The target is the regulatory protein RecX from a Chlamydiota bacterium.

Target sequence: MQSIKAKAFSLLAKKAYFSKELDRKLREKGYPEKEILPLLKELKAQGWLNDEDLASRYIERLKAKGYGPRVIALKLREKAGPMEVSIEESKDAALALIEKKYRRDLPEKKEKVIAALMRRGFSYELIKNLLENIRKE

Starting minibinder: SEREENREILRAIFRLLKRLRRDGYFSRRELRRAVRRFEEFAREFREDREEFREMRRELREEA

All structures here are computed, as is every verdict on whether a substitution strengthens, weakens or maintains binding; nothing is measured.

## Mutant 1

Changing binder glutamate 8 to tyrosine, in helix 1, is predicted to be neutral. The glutamate only grazes the target's Gln2 and Ala6, whereas the tyrosine rests against both and hydrogen-bonds to Gln2 and Ser10. The added contacts bring no evident benefit, so the starting design remains the incumbent.

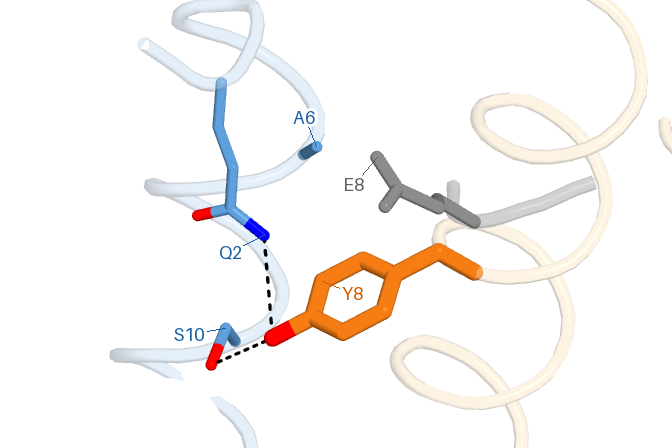
Glutamate 8 to tyrosine near the target's Gln2, Ala6 and Ser10, with the old side chain gray, the new one orange and target residues blue. Here and below, any dashes link polar atoms that lie close in one sampled model; the description keeps to bonds found in a majority of the models.

## Mutant 2

With arginine 19 to histidine, in helix 1, predicted affinity decreases sharply. The arginine hydrogen-bonds to the backbone of the target's Leu12 and Ala13 and lies against Lys14 and Lys15. The mutant cannot be placed reliably, perhaps because histidine is too short to reach those backbone oxygens.

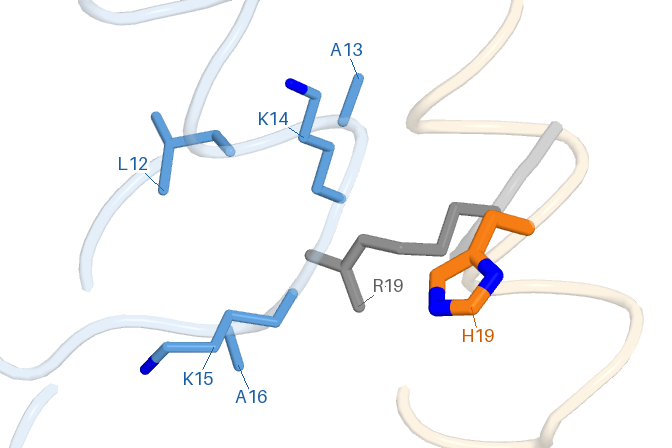
Arginine 19 to histidine, with target residues Leu12 through Ala16.

## Mutant 3

Arginine 19 to valine, together with phenylalanine 41 to leucine in helix 2, is predicted to bind much worse. No dependable complex emerges. Valine's side chain cannot make the arginine's hydrogen bonds, and leucine removes a ring that touches the target's Trp48. Either could contribute.

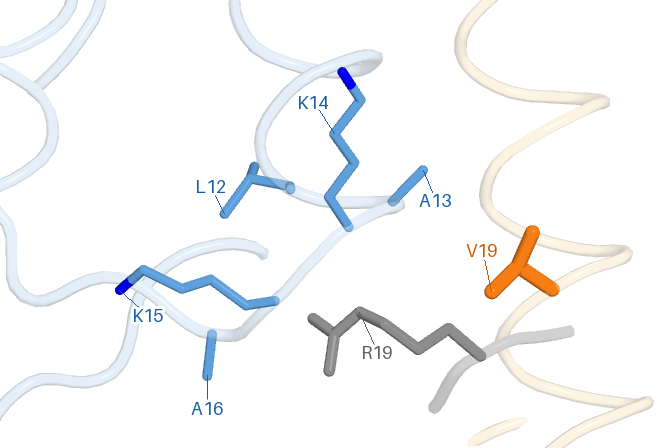
Arginine 19 to valine beside the target's stretch from Leu12 to Ala16.

## Mutant 4

The modelled interface deteriorates with isoleucine 9 to lysine in helix 1 and alanine 34 to leucine in helix 2. Lysine keeps the isoleucine's contacts with the target's Lys5 and Ala6 but loses Phe9, and it brings a positive charge near Lys5. Leucine fills out against the target's Gly47 and Trp48, which alanine scarcely reaches. The lysine seems the likelier liability, though the two are not separated.

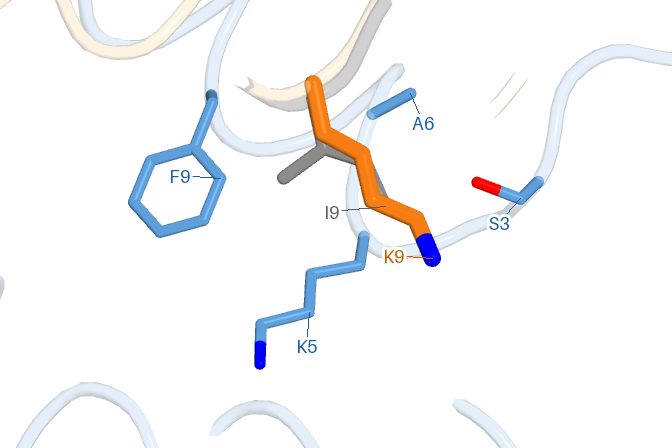
Isoleucine 9 to lysine, with the target's Ser3, Lys5, Ala6 and Phe9.

## Mutant 5

Leucine 17 to tryptophan, in helix 1, makes the binder less likely to bind, by the model. Leucine sits against the target's Trp48, but the larger ring hardly meets it, and binder Arg19 loses its hydrogen bond to the target's Ala13 backbone. The extra bulk may unsettle the helix's fit.

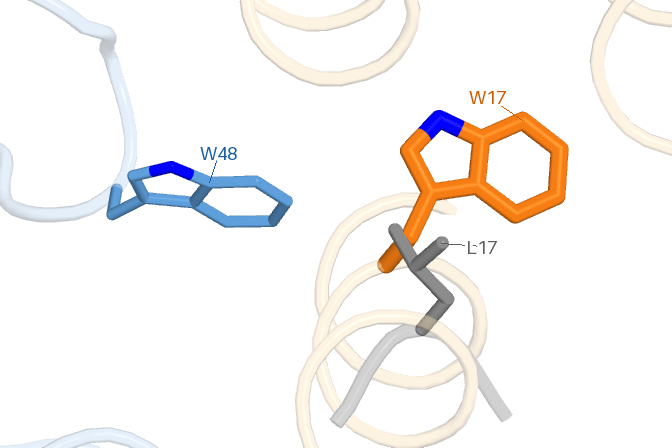
Leucine 17 to tryptophan near the target's Trp48.

## Mutant 6

Combining arginine 19 to lysine with phenylalanine 41 to tryptophan is predicted to be strongly deleterious, and the binder's position becomes uncertain. Lysine retains the charge but lacks the forked guanidinium group suited to bridging the target's Leu12 and Ala13 backbone. Tryptophan might also crowd the target's Trp48, so the cause remains open.

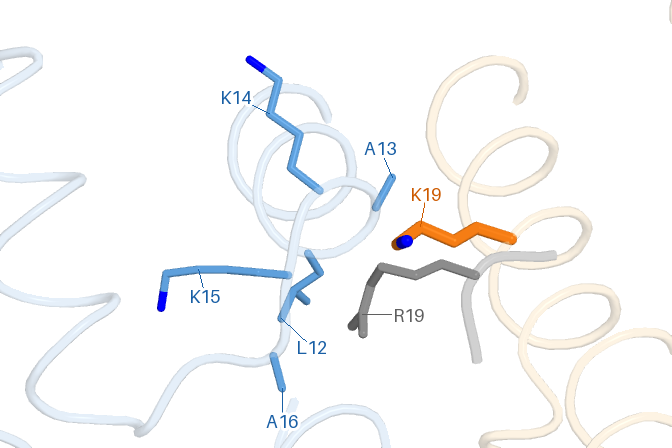
Arginine 19 to lysine, shown with target residues Leu12 through Ala16.

## Mutant 7

On changing arginine 37 to phenylalanine, in helix 2, the modelled interface deteriorates markedly. The arginine lies along the target's Gln46 and hydrogen-bonds to its backbone, while the phenylalanine contacts the target's Trp48 instead. That nonpolar contact apparently does not make up for leaving Gln46.

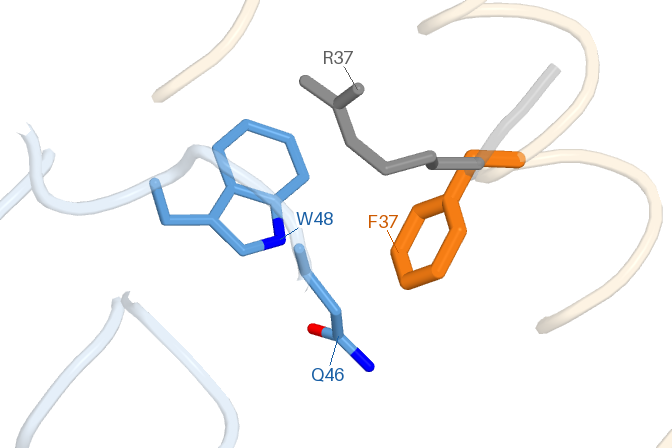
Arginine 37 to phenylalanine, with the target's Gln46 and Trp48.

## Mutant 8

Arginine 19 to methionine is far less likely to bind, by the model, and yields no trustworthy placement. Methionine is long and flexible, but its side chain donates no hydrogen bond. Together with the histidine, valine and lysine mutants, this suggests that the target's backbone here needs both arginine's reach and its polar tip.

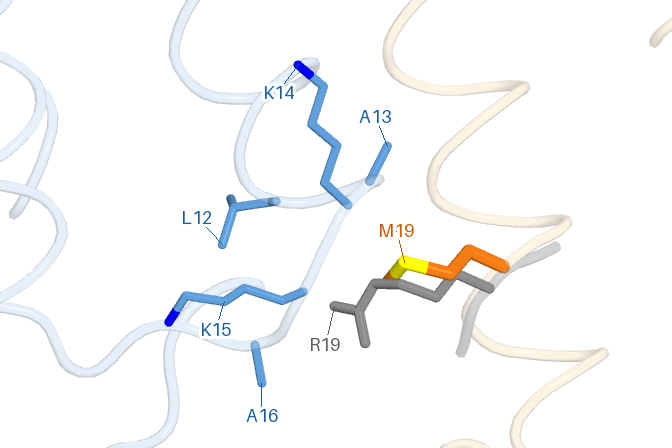
Arginine 19 to methionine alongside target residues Leu12 through Ala16.

## Mutant 9

Glutamate 8 to glutamine and leucine 16 to glutamate, both in helix 1, greatly decrease predicted affinity. The model finds no settled binding mode. Position 8 is peripheral, whereas Leu16 nestles among the target's Phe9, Leu12, Ala13 and Trp48. Putting a charge in that nonpolar patch is the more plausible cause.

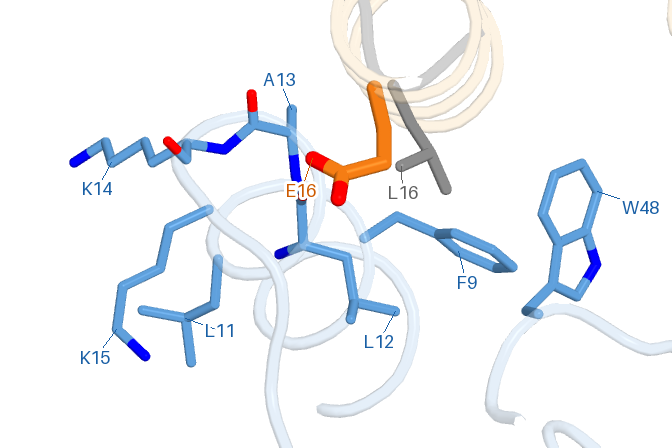
Leucine 16 to glutamate, laid onto the earlier design's pose, with the target's Phe9, Leu11 through Lys15, and Trp48.

## Mutant 10

Alanine 12 to valine, in helix 1, is predicted to bind far worse. The alanine's methyl group meets the target's Phe9, and with valine the complex is no longer well defined. There may be too little room for a branched side chain, and valine is also less favorable in helices.

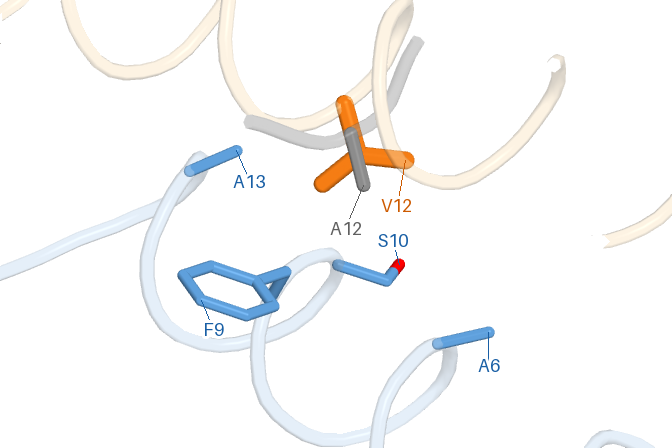
Alanine 12 to valine, with the target's Ala6, Phe9, Ser10 and Ala13.

## Mutant 11

For isoleucine 9 to leucine plus phenylalanine 52 to leucine, predicted affinity decreases steeply. Leucine 9 touches the same target residues as isoleucine: Lys5, Ala6 and Phe9. Position 52, in helix 3, has no lasting contact with the target in either form. The contacts do not explain the loss.

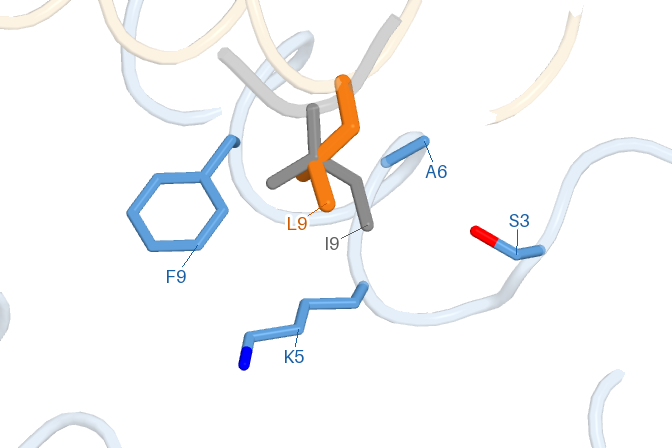
Isoleucine 9 to leucine, with the target's Ser3, Lys5, Ala6 and Phe9.

## Mutant 12

Glutamate 30 to arginine, in helix 2, is predicted to be beneficial. The glutamate has no consistent partner on the target, while the arginine forms a salt bridge with the target's Asp53. Reversing the charge near this acidic residue probably accounts for the gain. This mutant becomes the incumbent, and Arg30 is carried forward.

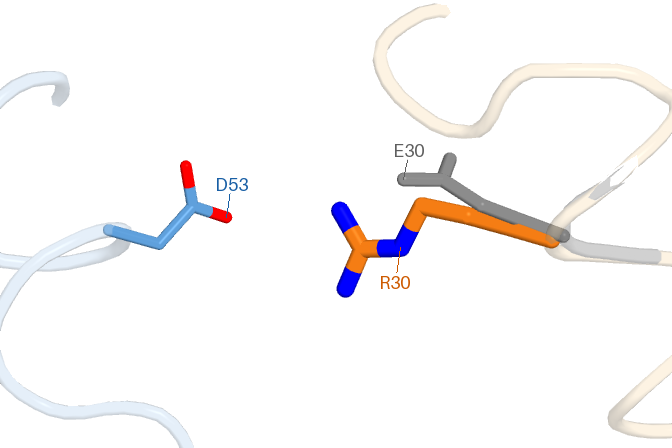
Glutamate 30 to arginine, with the target's Asp53.

## Mutant 13

Arginine 15 to tryptophan and leucine 16 to alanine, both in helix 1, leave the binder much less likely to bind, by the model. Its placement is unreliable. In the incumbent, Arg15 only brushes the target's Ser10 and Ala13, while Leu16 fills the patch around the target's Phe9 and Trp48. Alanine probably leaves a cavity, though the bulky tryptophan could also interfere.

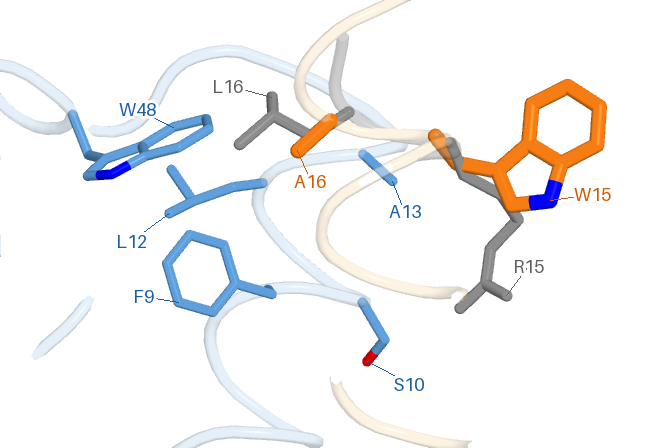
Leucine 16 to alanine and arginine 15 to tryptophan, with the target's Phe9, Ser10, Leu12, Ala13 and Trp48.

## Mutant 14

With isoleucine 9 to leucine and arginine 30 to glutamate, the modelled interface deteriorates severely. The salt bridge to the target's Asp53 disappears. Position 9 trades the target's Ala6 for Phe9, and binder Glu5 lets go of the target's Ser3. The drop exceeds the earlier gain from Arg30, suggesting that leucine 9 carries a cost of its own.

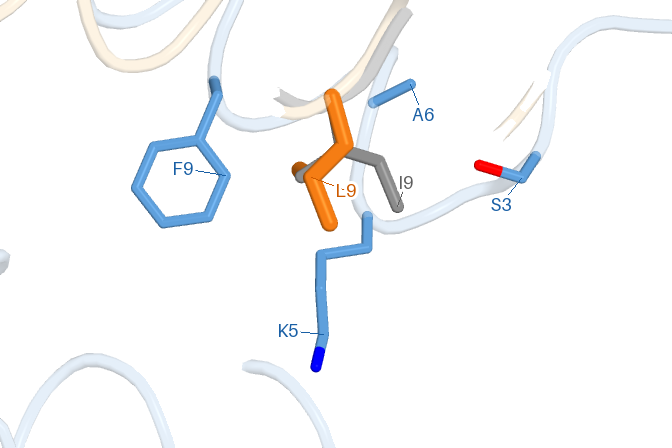
Isoleucine 9 to leucine near the target's Ser3, Lys5, Ala6 and Phe9.

## Mutant 15

Leucine 16 to isoleucine with leucine 17 to methionine is predicted to be highly deleterious. Both positions keep their target partners, including Trp48. However, binder Arg19 loses its hydrogen bond to the target's Ala13, and binder Ala34 loses contact with Trp48. Side-chain shape appears to matter here beyond hydrophobicity, although neither substitution is isolated.

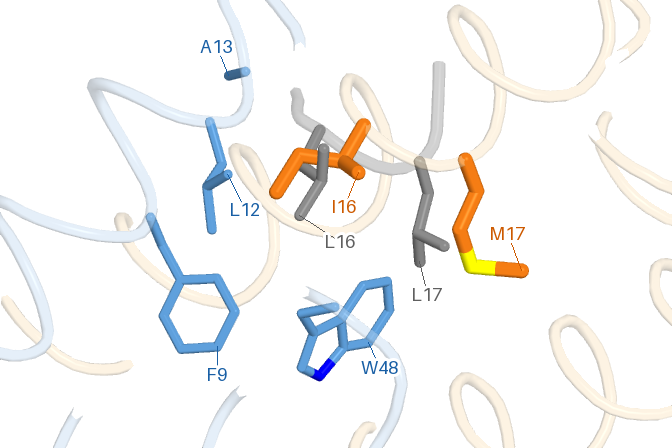
Leucine 16 to isoleucine and leucine 17 to methionine, with the target's Phe9, Leu12, Ala13 and Trp48.

## Mutant 16

Arginine 15 to threonine is predicted to bind worse. Threonine settles against the target's Ala13, which the arginine only skims, and binder Glu5 gains contacts with the target's Ser3 and Ala6. These changes do not account for the decline. Threonine's weaker preference for helices is one possibility.

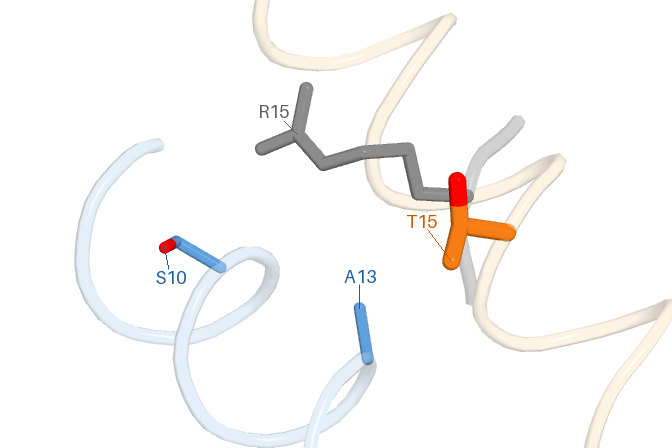
Arginine 15 to threonine, with the target's Ser10 and Ala13.

## Mutant 17

The modelled interface improves with arginine 37 to isoleucine and phenylalanine 41 to tyrosine, both in helix 2. Unlike phenylalanine at position 37, isoleucine reaches the target's Trp48 while keeping Gln46. In the incumbent, Phe41 makes only a glancing contact with the target's Gln46. Tyrosine lies against the target's Lys5 and Gln46 and, now bearing a hydroxyl, hydrogen-bonds to Glu42 and Gln46.

Binder Arg33 also gains hydrogen bonds to the target's Ala45 and Gln46 backbone, and binder Arg15 gains one to the target's Ser10. The credit cannot be divided between the substitutions, and both pass into the new incumbent.

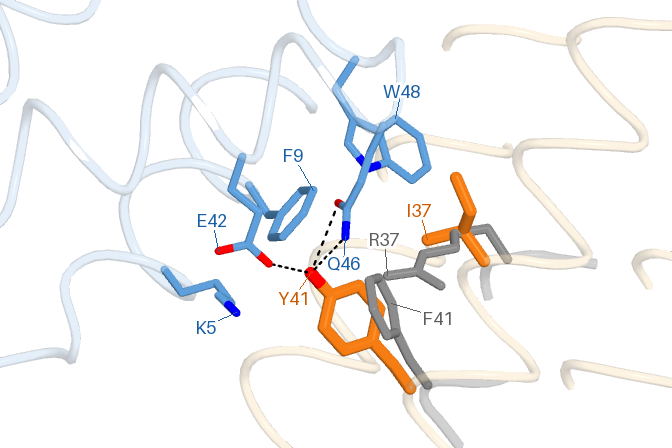
Arginine 37 to isoleucine and phenylalanine 41 to tyrosine, with the target's Lys5, Phe9, Glu42, Gln46 and Trp48.

## Mutant 18

After glutamate 5 to proline in helix 1 and alanine 34 to aspartate in helix 2, predicted affinity decreases substantially. Proline loses the contact with the target's Ser3 and may distort the helix. Aspartate still touches the target's Trp48, but sets a charge against its ring. Binder Arg30, Arg33 and Ile37 lose their respective contacts with the target's Asp53, Ala45 and Gln46, suggesting that helix 2 shifts. Either substitution may contribute.

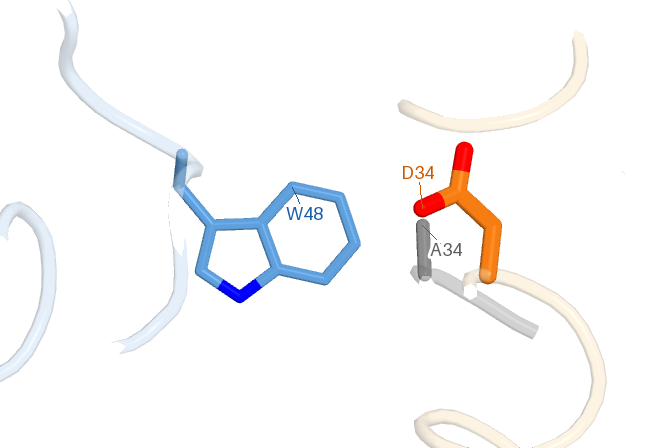
Alanine 34 to aspartate beside the target's Trp48.

## Overall design

Mutant 17 is the best design, confidently modelled and predicted to bind better than the start. It carries glutamate 30 to arginine, arginine 37 to isoleucine and phenylalanine 41 to tyrosine.

Final sequence: SEREENREILRAIFRLLKRLRRDGYFSRRRLRRAVRIFEEYAREFREDREEFREMRRELREEA

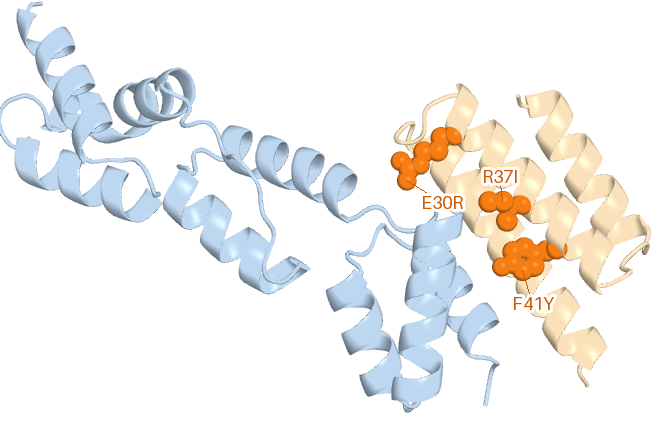
The final complex, with the target pale blue, the binder pale orange and side chains that differ from the start as orange spheres.

## What the target wants

The predictions favor a closely fitted nonpolar surface against the target's Phe9 and Trp48. Binder helix 1 supplies Ile9, a small Ala12, Ile13, Leu16, Leu17 and Leu20, and helix 2 adds Ala34 and Ile37. Ile13 and Leu20 are supported by modelled contacts alone.

Around this patch, they favor well-placed polar groups: binder Arg19 on the target's Leu12 and Ala13 backbone, Arg30 opposite the target's Asp53, and Tyr41, tested only alongside Ile37, reaching the target's Glu42 and Gln46. Binder Arg15 is preferred to threonine, while position 8 tolerates tyrosine.

They disfavor replacing Arg19, adding bulk at positions 12 or 17, and phenylalanine at 37. Paired substitutions also caution against charges in the nonpolar patch and seemingly conservative swaps within it. More contacts do not by themselves raise predicted affinity.